Reading the interface of a minibinder against flavodoxin reductase

The target is a flavodoxin reductase from Bacteroidota, or possibly one domain of that protein.

Target sequence: MEYIVKIVSIENLTHDVKKFVLEKPEGYLFEPGQATMVSLNKINWKEEKRPFTFTSLKNDDYLEFIIKIYSDHHGVTNELNTLSKSDELIINEPWGALNYKGEGYFIAGGAGITPFIAIFRDLYHAKELKGNILFFSNKTVQDIILQNELTKMLGDDFINIITQIRLPFEIVRV

The binder is a 63-residue miniprotein.

Starting binder sequence: MRFTFKGDGFAIMIEREKTDDGIEITVTVSYATDDDGDLAATRRVIVDIDDDGDITIEEVDDD

Structure prediction before any mutation:
Amino acid sequence: MEYIVKIVSIENLTHDVKKFVLEKPEGYLFEPGQATMVSLNKINWKEEKRPFTFTSLKNDDYLEFIIKIYSDHHGVTNELNTLSKSDELIINEPWGALNYKGEGYFIAGGAGITPFIAIFRDLYHAKELKGNILFFSNKTVQDIILQNELTKMLGDDFINIITQIRLPFEIVRV
Amino acid sequence: MRFTFKGDGFAIMIEREKTDDGIEITVTVSYATDDDGDLAATRRVIVDIDDDGDITIEEVDDD
Repeated sequence: MEYIVKIVSIENLTHDVKKFVLEKPEGYLFEPGQATMVSLNKINWKEEKRPFTFTSLKNDDYLEFIIKIYSDHHGVTNELNTLSKSDELIINEPWGALNYKGEGYFIAGGAGITPFIAIFRDLYHAKELKGNILFFSNKTVQDIILQNELTKMLGDDFINIITQIRLPFEIVRV
Repeated sequence: MRFTFKGDGFAIMIEREKTDDGIEITVTVSYATDDDGDLAATRRVIVDIDDDGDITIEEVDDD
């Protein structure tokens, strides 16, 4: 079953990551870690479906996707970058294999963080997040998606790994 | 066997559960199958350690 949903807002989170907030269909149910197939409700794009992970929760009155934009691919995410408030997406039924099973280590790179955002938000609201440790790998500090929120939820259990470190003296010009 | 995936398109979960007769550790690896969508492929390894210390390791593709 397909659902047409309106974009309520779009926010830039990093230089290449956007947060899309959408109207939620009546009775649309999903669990943290699930995804759906998404396409644009736009001529020539309706059948171009890609999987995106929900970052909102089942009881929120909206849907949220955090999406990395690949502007050099001329694909779905590049076209998503052209949309505005009130434009429409087509979404399918939820699916996906990721679900929280118990306390552990969580390791993500870049946009791979998105299922953990939903899982951690759910656990945090239930006061059950403690005991979980997140390692989040990014090229630069500026690439860290939702750093302030993840720090609030996880505190010292949020470990950032920065792979492309730039030393201050590398930029010096005379 | 070795898997290599992009540094910005993966998620790994290493989780522990108490079971009736021991501990179960689940290692889940999820990764993007193309550059224009989120995580779509998942691999799982389940490690069961019973109260006697006997260990069973099984790879599953989904749930």

The site has two parts. The binder's first strand pairs with the target's backbone from E103 to G109, while a binder loop around positions 36 to 39 reaches toward the target's P51 to T53, G75 to T77 and G112 to P115. Every structure and every effect on binding here comes from computation, and none is measured. Each variant carries mutations in the binder and is compared with the parent, the best design up to that point.

Suppose we introduce G9R. What happens to binding?

Result: Predicted binding increases, and this variant becomes the parent. The glycine, in the binder's first strand, offers only a backbone hydrogen bond to the target's G109. Arginine gives that up but hydrogen-bonds to the target's Y70 and lies against Y70 and A111. Its long side chain probably helps by reaching surface that glycine cannot.

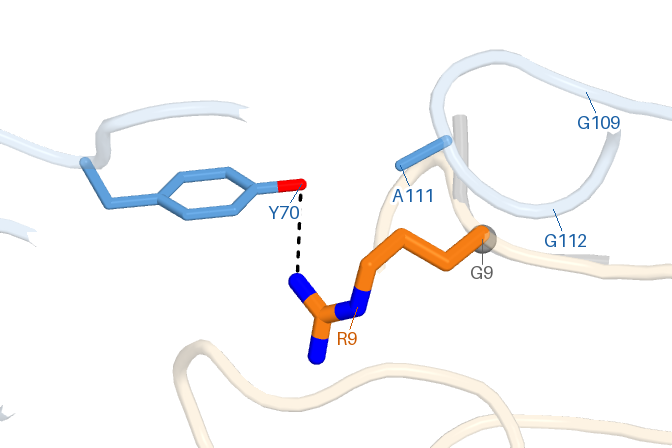
G9R with the target's Y70, G109, A111 and G112, showing the old side chain in gray, the new one in orange and target residues in blue. Throughout, dashed lines are the polar contacts of just the one model drawn; the discussion ignores those that don't recur across predictions.

Take F10E and D38Q together: do they help, hurt or make no difference?

Result: They help in the prediction, and both join G9R in the parent. Strand position 10 keeps its backbone bond to the target's G109, while the binder's F5 takes over the old phenylalanine's packing on I107, A108 and G109. In the loop, the longer glutamine keeps the aspartate's contacts, adds a hydrogen bond to the backbone of the target's I66 and rests against T114. The binder's R9 loses its Y70 hydrogen bond and A111 contact. Neither mutation can be credited alone.

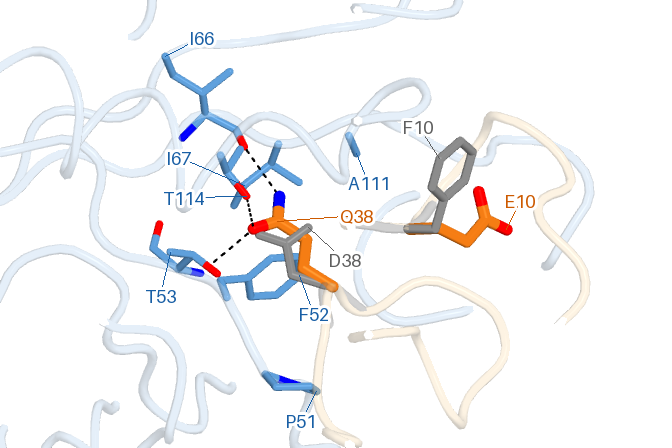
D38Q and F10E with the target's P51, F52, T53, I66, I67, A111 and T114.

Does M1L compromise recognition of the target?

Result: Yes, modelled recognition suffers, and the parent stays. Neither residue at the binder's N-terminus makes steady contact with the target, and the binder's R9 even regains its hydrogen bond to Y70. The contacts do not explain this loss.

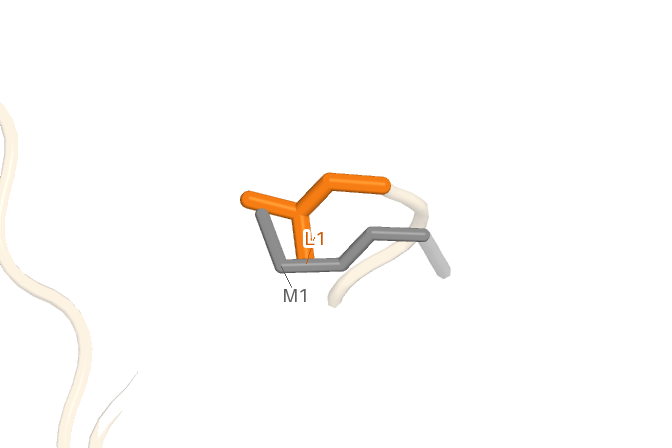
M1L, with no target residue near enough to draw.

Would E10K with D35P hurt how this binder sticks to the target?

Result: Yes, the pair is predicted to hurt badly. Both positions keep their backbone bonds, strand residue 10 to the target's G109 and loop residue 35 to H73. However, the binder's F5 comes away from the target's I107, A108 and G109. That lost packing may outweigh new contacts such as a salt bridge from binder D34 to target R50, though either mutation could be responsible.

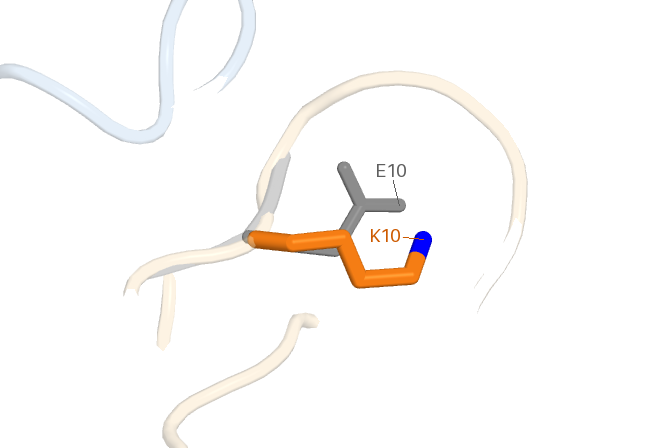
E10K, with no target residue within drawing range.

Could E15Q cost the binder some of its grip?

Result: No, the computed grip stays about as before, and the parent is kept. Glutamate in the first strand bonds to the backbone of the target's K101 and G102 and lies against both, as well as F106. Glutamine retains only the K101 contacts, which suggests that the charge and the other contacts matter little.

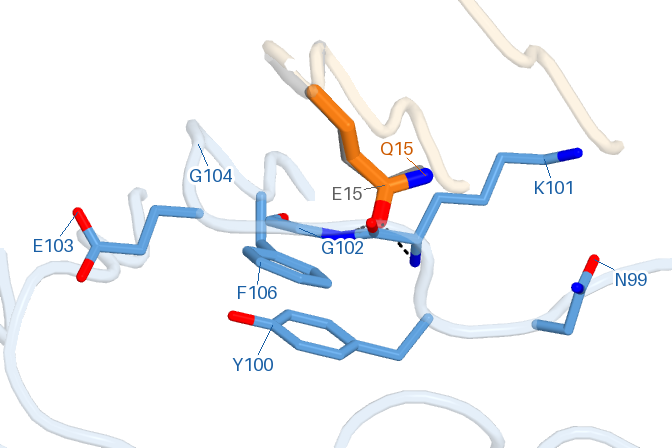
E15Q beside the target's N99 to G104 and F106.

Now we make G37V. How does binding respond?

Result: Predicted binding falls sharply. This loop glycine just grazes the target's R50, P51 and F52, and valine finds no steady contact. Nearby, the binder's D34 loses R50, and D36 loses both its salt bridge to R50 and its contact with Y70. A branched side chain probably disturbs a loop shape that glycine's flexible backbone allows.

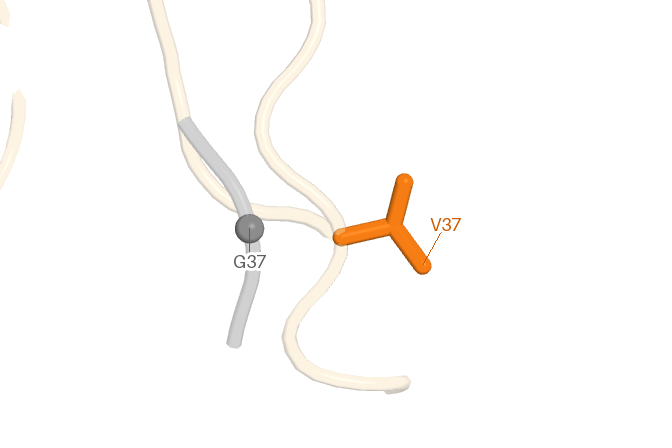
G37V, with the old binder laid onto the new pose and no target residue close enough to draw.

Is D36N helpful, harmful or neutral?

Result: It is predicted to be harmful. Asparagine keeps the loop's hydrogen bonds to the target's V76 and T77, but without a charge it cannot form the salt bridge to R50. The binder's D34 picks up a bridge to R50, yet Q38 loses its bonds to the T53 and I66 backbone. The charge at 36 seems to help seat the whole loop.

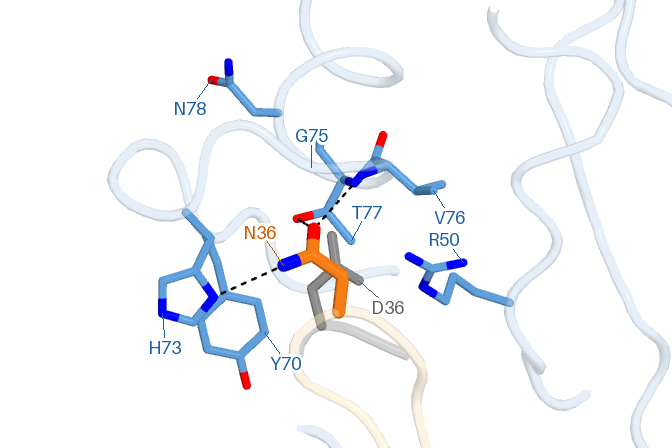
D36N with the target's R50, Y70, H73 and G75 to N78.

Do E10K and E17Q together compromise recognition?

Result: Yes, modelled recognition is severely compromised. At the far end of the first strand, Q17 lies against the target's K101 just as glutamate does, and K10 keeps the backbone bond to G109. Once again the binder's F5 leaves I107, A108 and G109, so suspicion falls on the mutation both variants share, E10K.

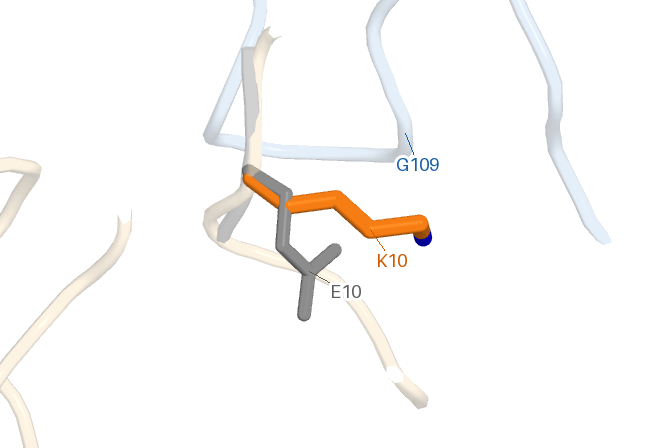
E10K beside the target's G109.

Would S30A weaken the binder's hold?

Result: No, it likely has no real effect on predicted binding, and the parent keeps serine. Both side chains rest on the target's L98 from the binder's second strand. The hydroxyl appears dispensable against this nonpolar partner.

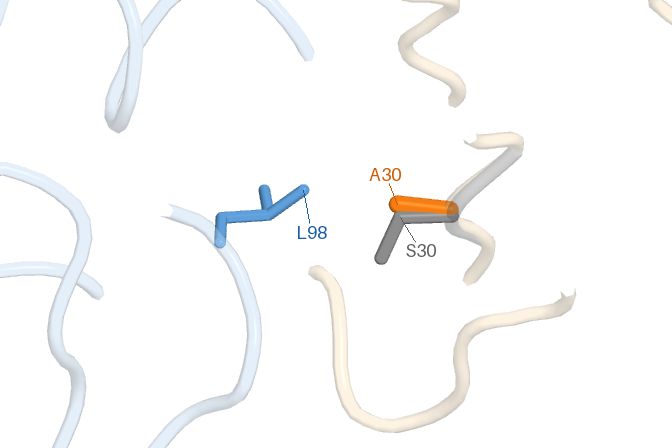
S30A beside the target's L98.

Could D8T loosen the grip?

Result: Yes, the computed grip loosens. From the loop just before the first strand, aspartate forms a salt bridge with the target's K68, and both hydrogen-bonds to and leans on Y70. Threonine keeps only the backbone bond to A111. A neutral, branched side chain is apparently a poor substitute for a carboxylate next to this lysine.

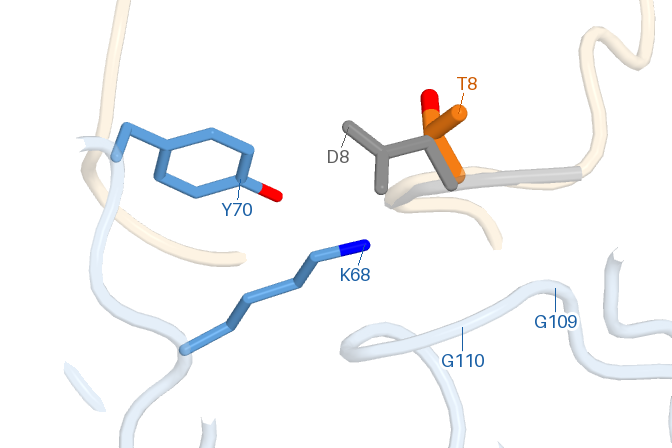
D8T with the target's K68, Y70, G109 and G110.

Suppose we combine D35P and L39I. What becomes of binding?

Result: Predicted binding decreases. In the binder's loop, proline preserves the backbone bond to the target's H73, and isoleucine meets G112 and P115 as leucine does. No contact is lost, so the contacts leave the drop unexplained. Proline's rigidity or isoleucine's branching could strain the loop.

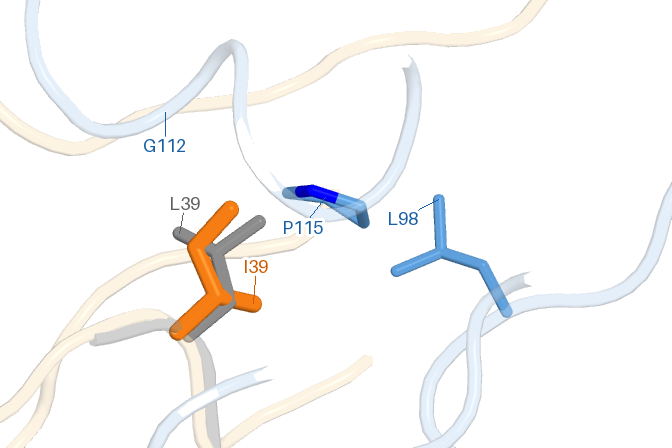
L39I with the target's L98, G112 and P115.

How do V27I and S30L rate: better, worse or neutral?

Result: The prediction is worse. Both lie in the second strand, where position 27 has no steady target contact before or after. Leucine at 30 reaches the target's P115 as well as L98, while the binder's F5 loses touch with S137. Extra bulk at 30 may crowd the interface, but V27I could also be the cause.

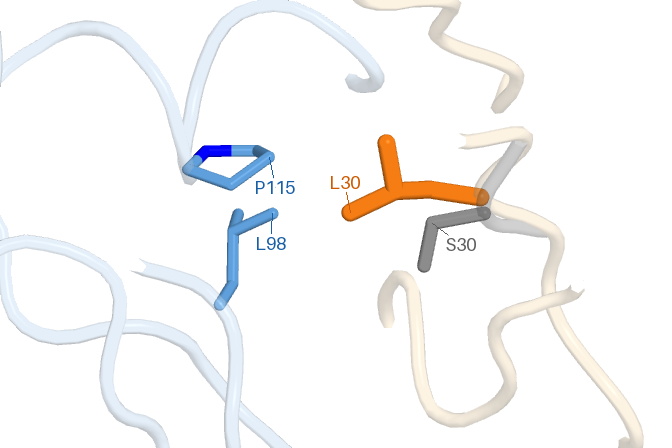
S30L with the target's L98 and P115.

Does I12M impair recognition?

Result: Yes, modelled recognition is greatly impaired. Methionine keeps both the backbone bond and the side-chain contact with the target's I107, and the only loss is binder E15 against F106, which E15Q sheds harmlessly. The contacts therefore explain little. Isoleucine branches close to the backbone, a shape that favors strands, and may hold this pairing more firmly.

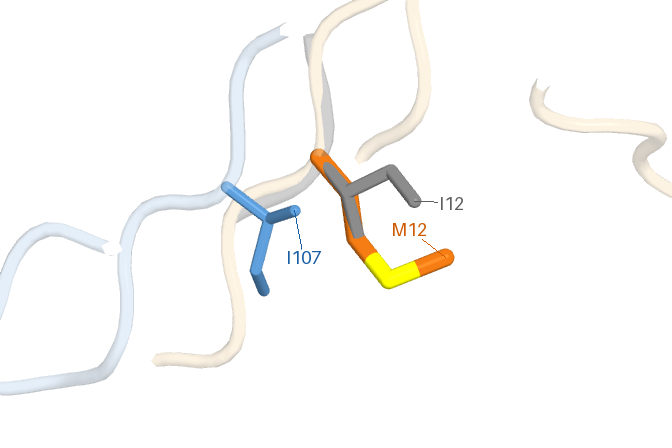
I12M beside the target's I107.

Would E10K paired with D61S hurt adhesion to the target?

Result: Yes, a large loss is predicted. Position 61, near the binder's C-terminus, has no steady contact either way. K10 now only brushes the target, without its G109 backbone bond, and the binder's F5 again leaves I107, A108 and G109. E10K is never tested alone, but the same loss with different partners strongly implicates it.

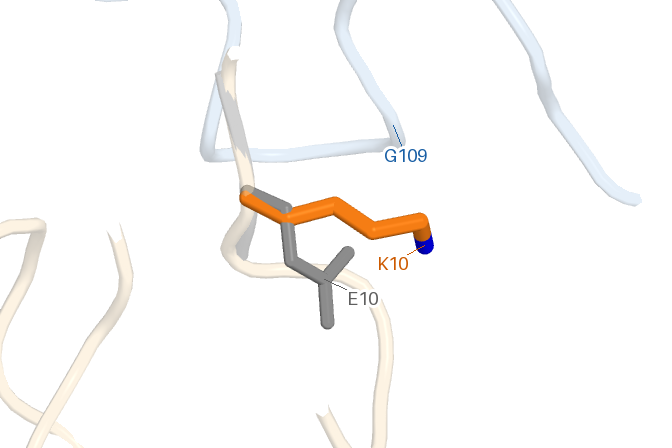
E10K and the target's G109.

Could S30M with G37S cost the binder some grip?

Result: Yes, the computed grip slackens. Methionine at 30, like leucine, adds the target's P115 to L98. Serine at 37, like valine, makes no steady contact, and the loop again loses binder D34 against R50 and D36 against Y70. That echo suggests position 37 prefers no side chain, although the two mutations cannot be separated here.

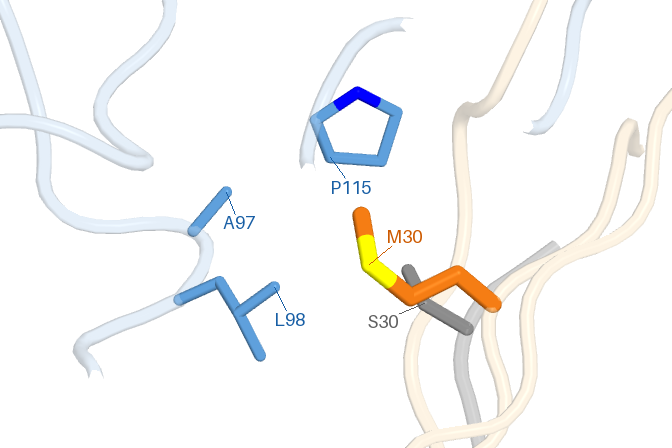
S30M with the target's A97, L98 and P115.

We introduce L39F. Which way does binding go?

Result: Predicted binding goes down. Leucine sits against the target's G112 and P115, whereas phenylalanine leaves them and merely skims P51, T53 and W95. The binder's D36 also loses its salt bridge to R50. The ring is probably too large for leucine's niche and shifts the loop.

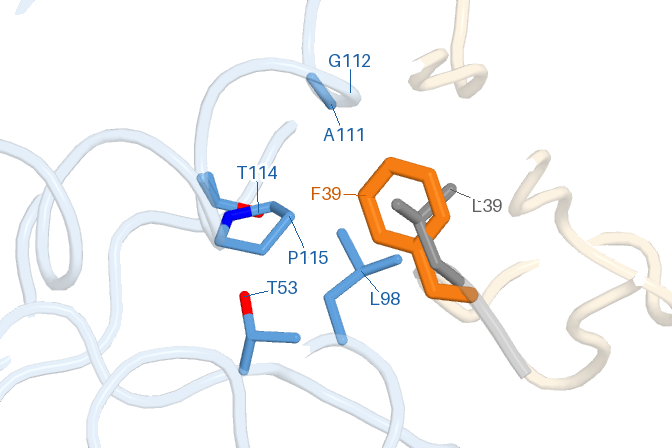
L39F with the target's T53, L98, A111, G112, T114 and P115.

Does R9D help, hurt or change nothing?

Result: It hurts greatly in the prediction. Where arginine simply lies on the target's Y70, aspartate hydrogen-bonds to Y70 and to the backbone of G109 and A111. But the binder's D8 loses its K68 salt bridge and Y70 hydrogen bond, and G7 loses its backbone bond to G110. A second carboxylate may compete with D8 and displace it, so new hydrogen bonds need not mean a better interface.

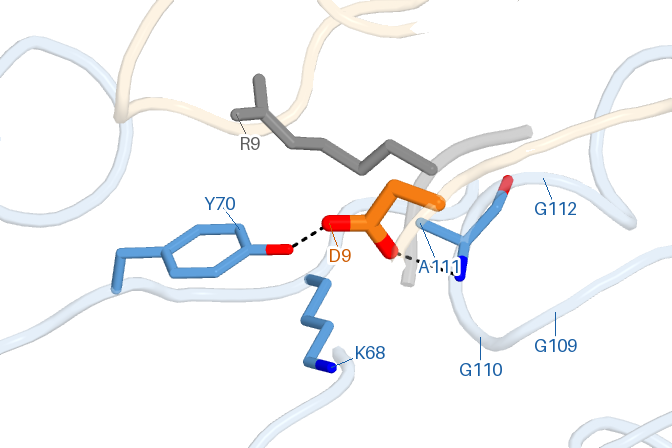
R9D with the target's K68, Y70 and G109 to G112.

Do I12L and R16K compromise recognition?

Result: Yes, modelled recognition declines. Both first-strand positions keep their contacts, L12 with the target's I107 and K16 with the backbone of E103, so the contacts offer no explanation. Leucine, like methionine, lacks isoleucine's branch near the backbone, but R16K may share the blame.

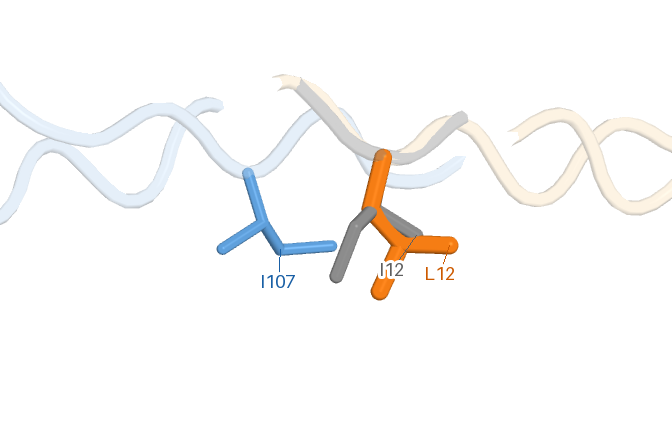
I12L beside the target's I107.

The best design overall carries G9R, F10E and D38Q. It is predicted to bind far better than the starting design, with a confidently modelled interface.

Final binder sequence: MRFTFKGDREAIMIEREKTDDGIEITVTVSYATDDDGQLAATRRVIVDIDDDGDITIEEVDDD

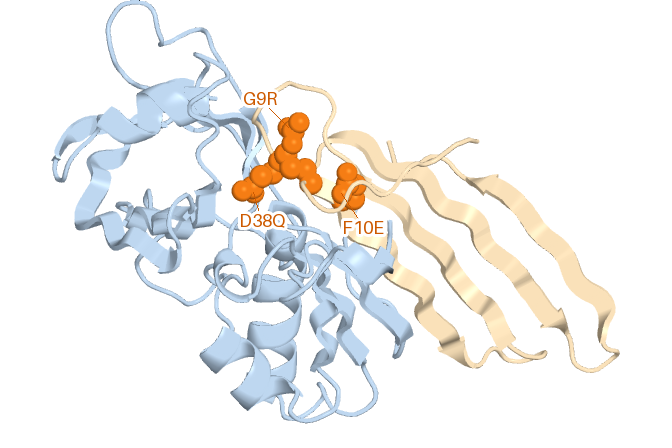
The final complex, with the target pale blue, the binder pale orange and the side chains that differ from the start as orange spheres.

What does this target want from a binder? The predictions favor a strand paired with the target's E103 to G109, with isoleucine at binder position 12 and the nonpolar F5, A11 and M13 covering the target's I107, F106 and F116. At the strand's start they favor aspartate at 8 for the target's K68, arginine at 9 against Y70, and glutamate at 10, a gain seen only alongside D38Q. In the binder's loop they favor a negative charge at 36 for the target's R50, glycine at 37, glutamine at 38 reaching the target's backbone, and leucine at 39 against G112 and P115.

The binder tolerates glutamine at 15 and alanine at 30. The predictions argue against removing the charge at 8 or 36, and against aspartate at 9, methionine at 12, valine at 37, phenylalanine at 39 and, for unclear reasons, leucine at 1. On evidence from paired mutations only, they also disfavor lysine at 10, bulk at 30 and proline at 35.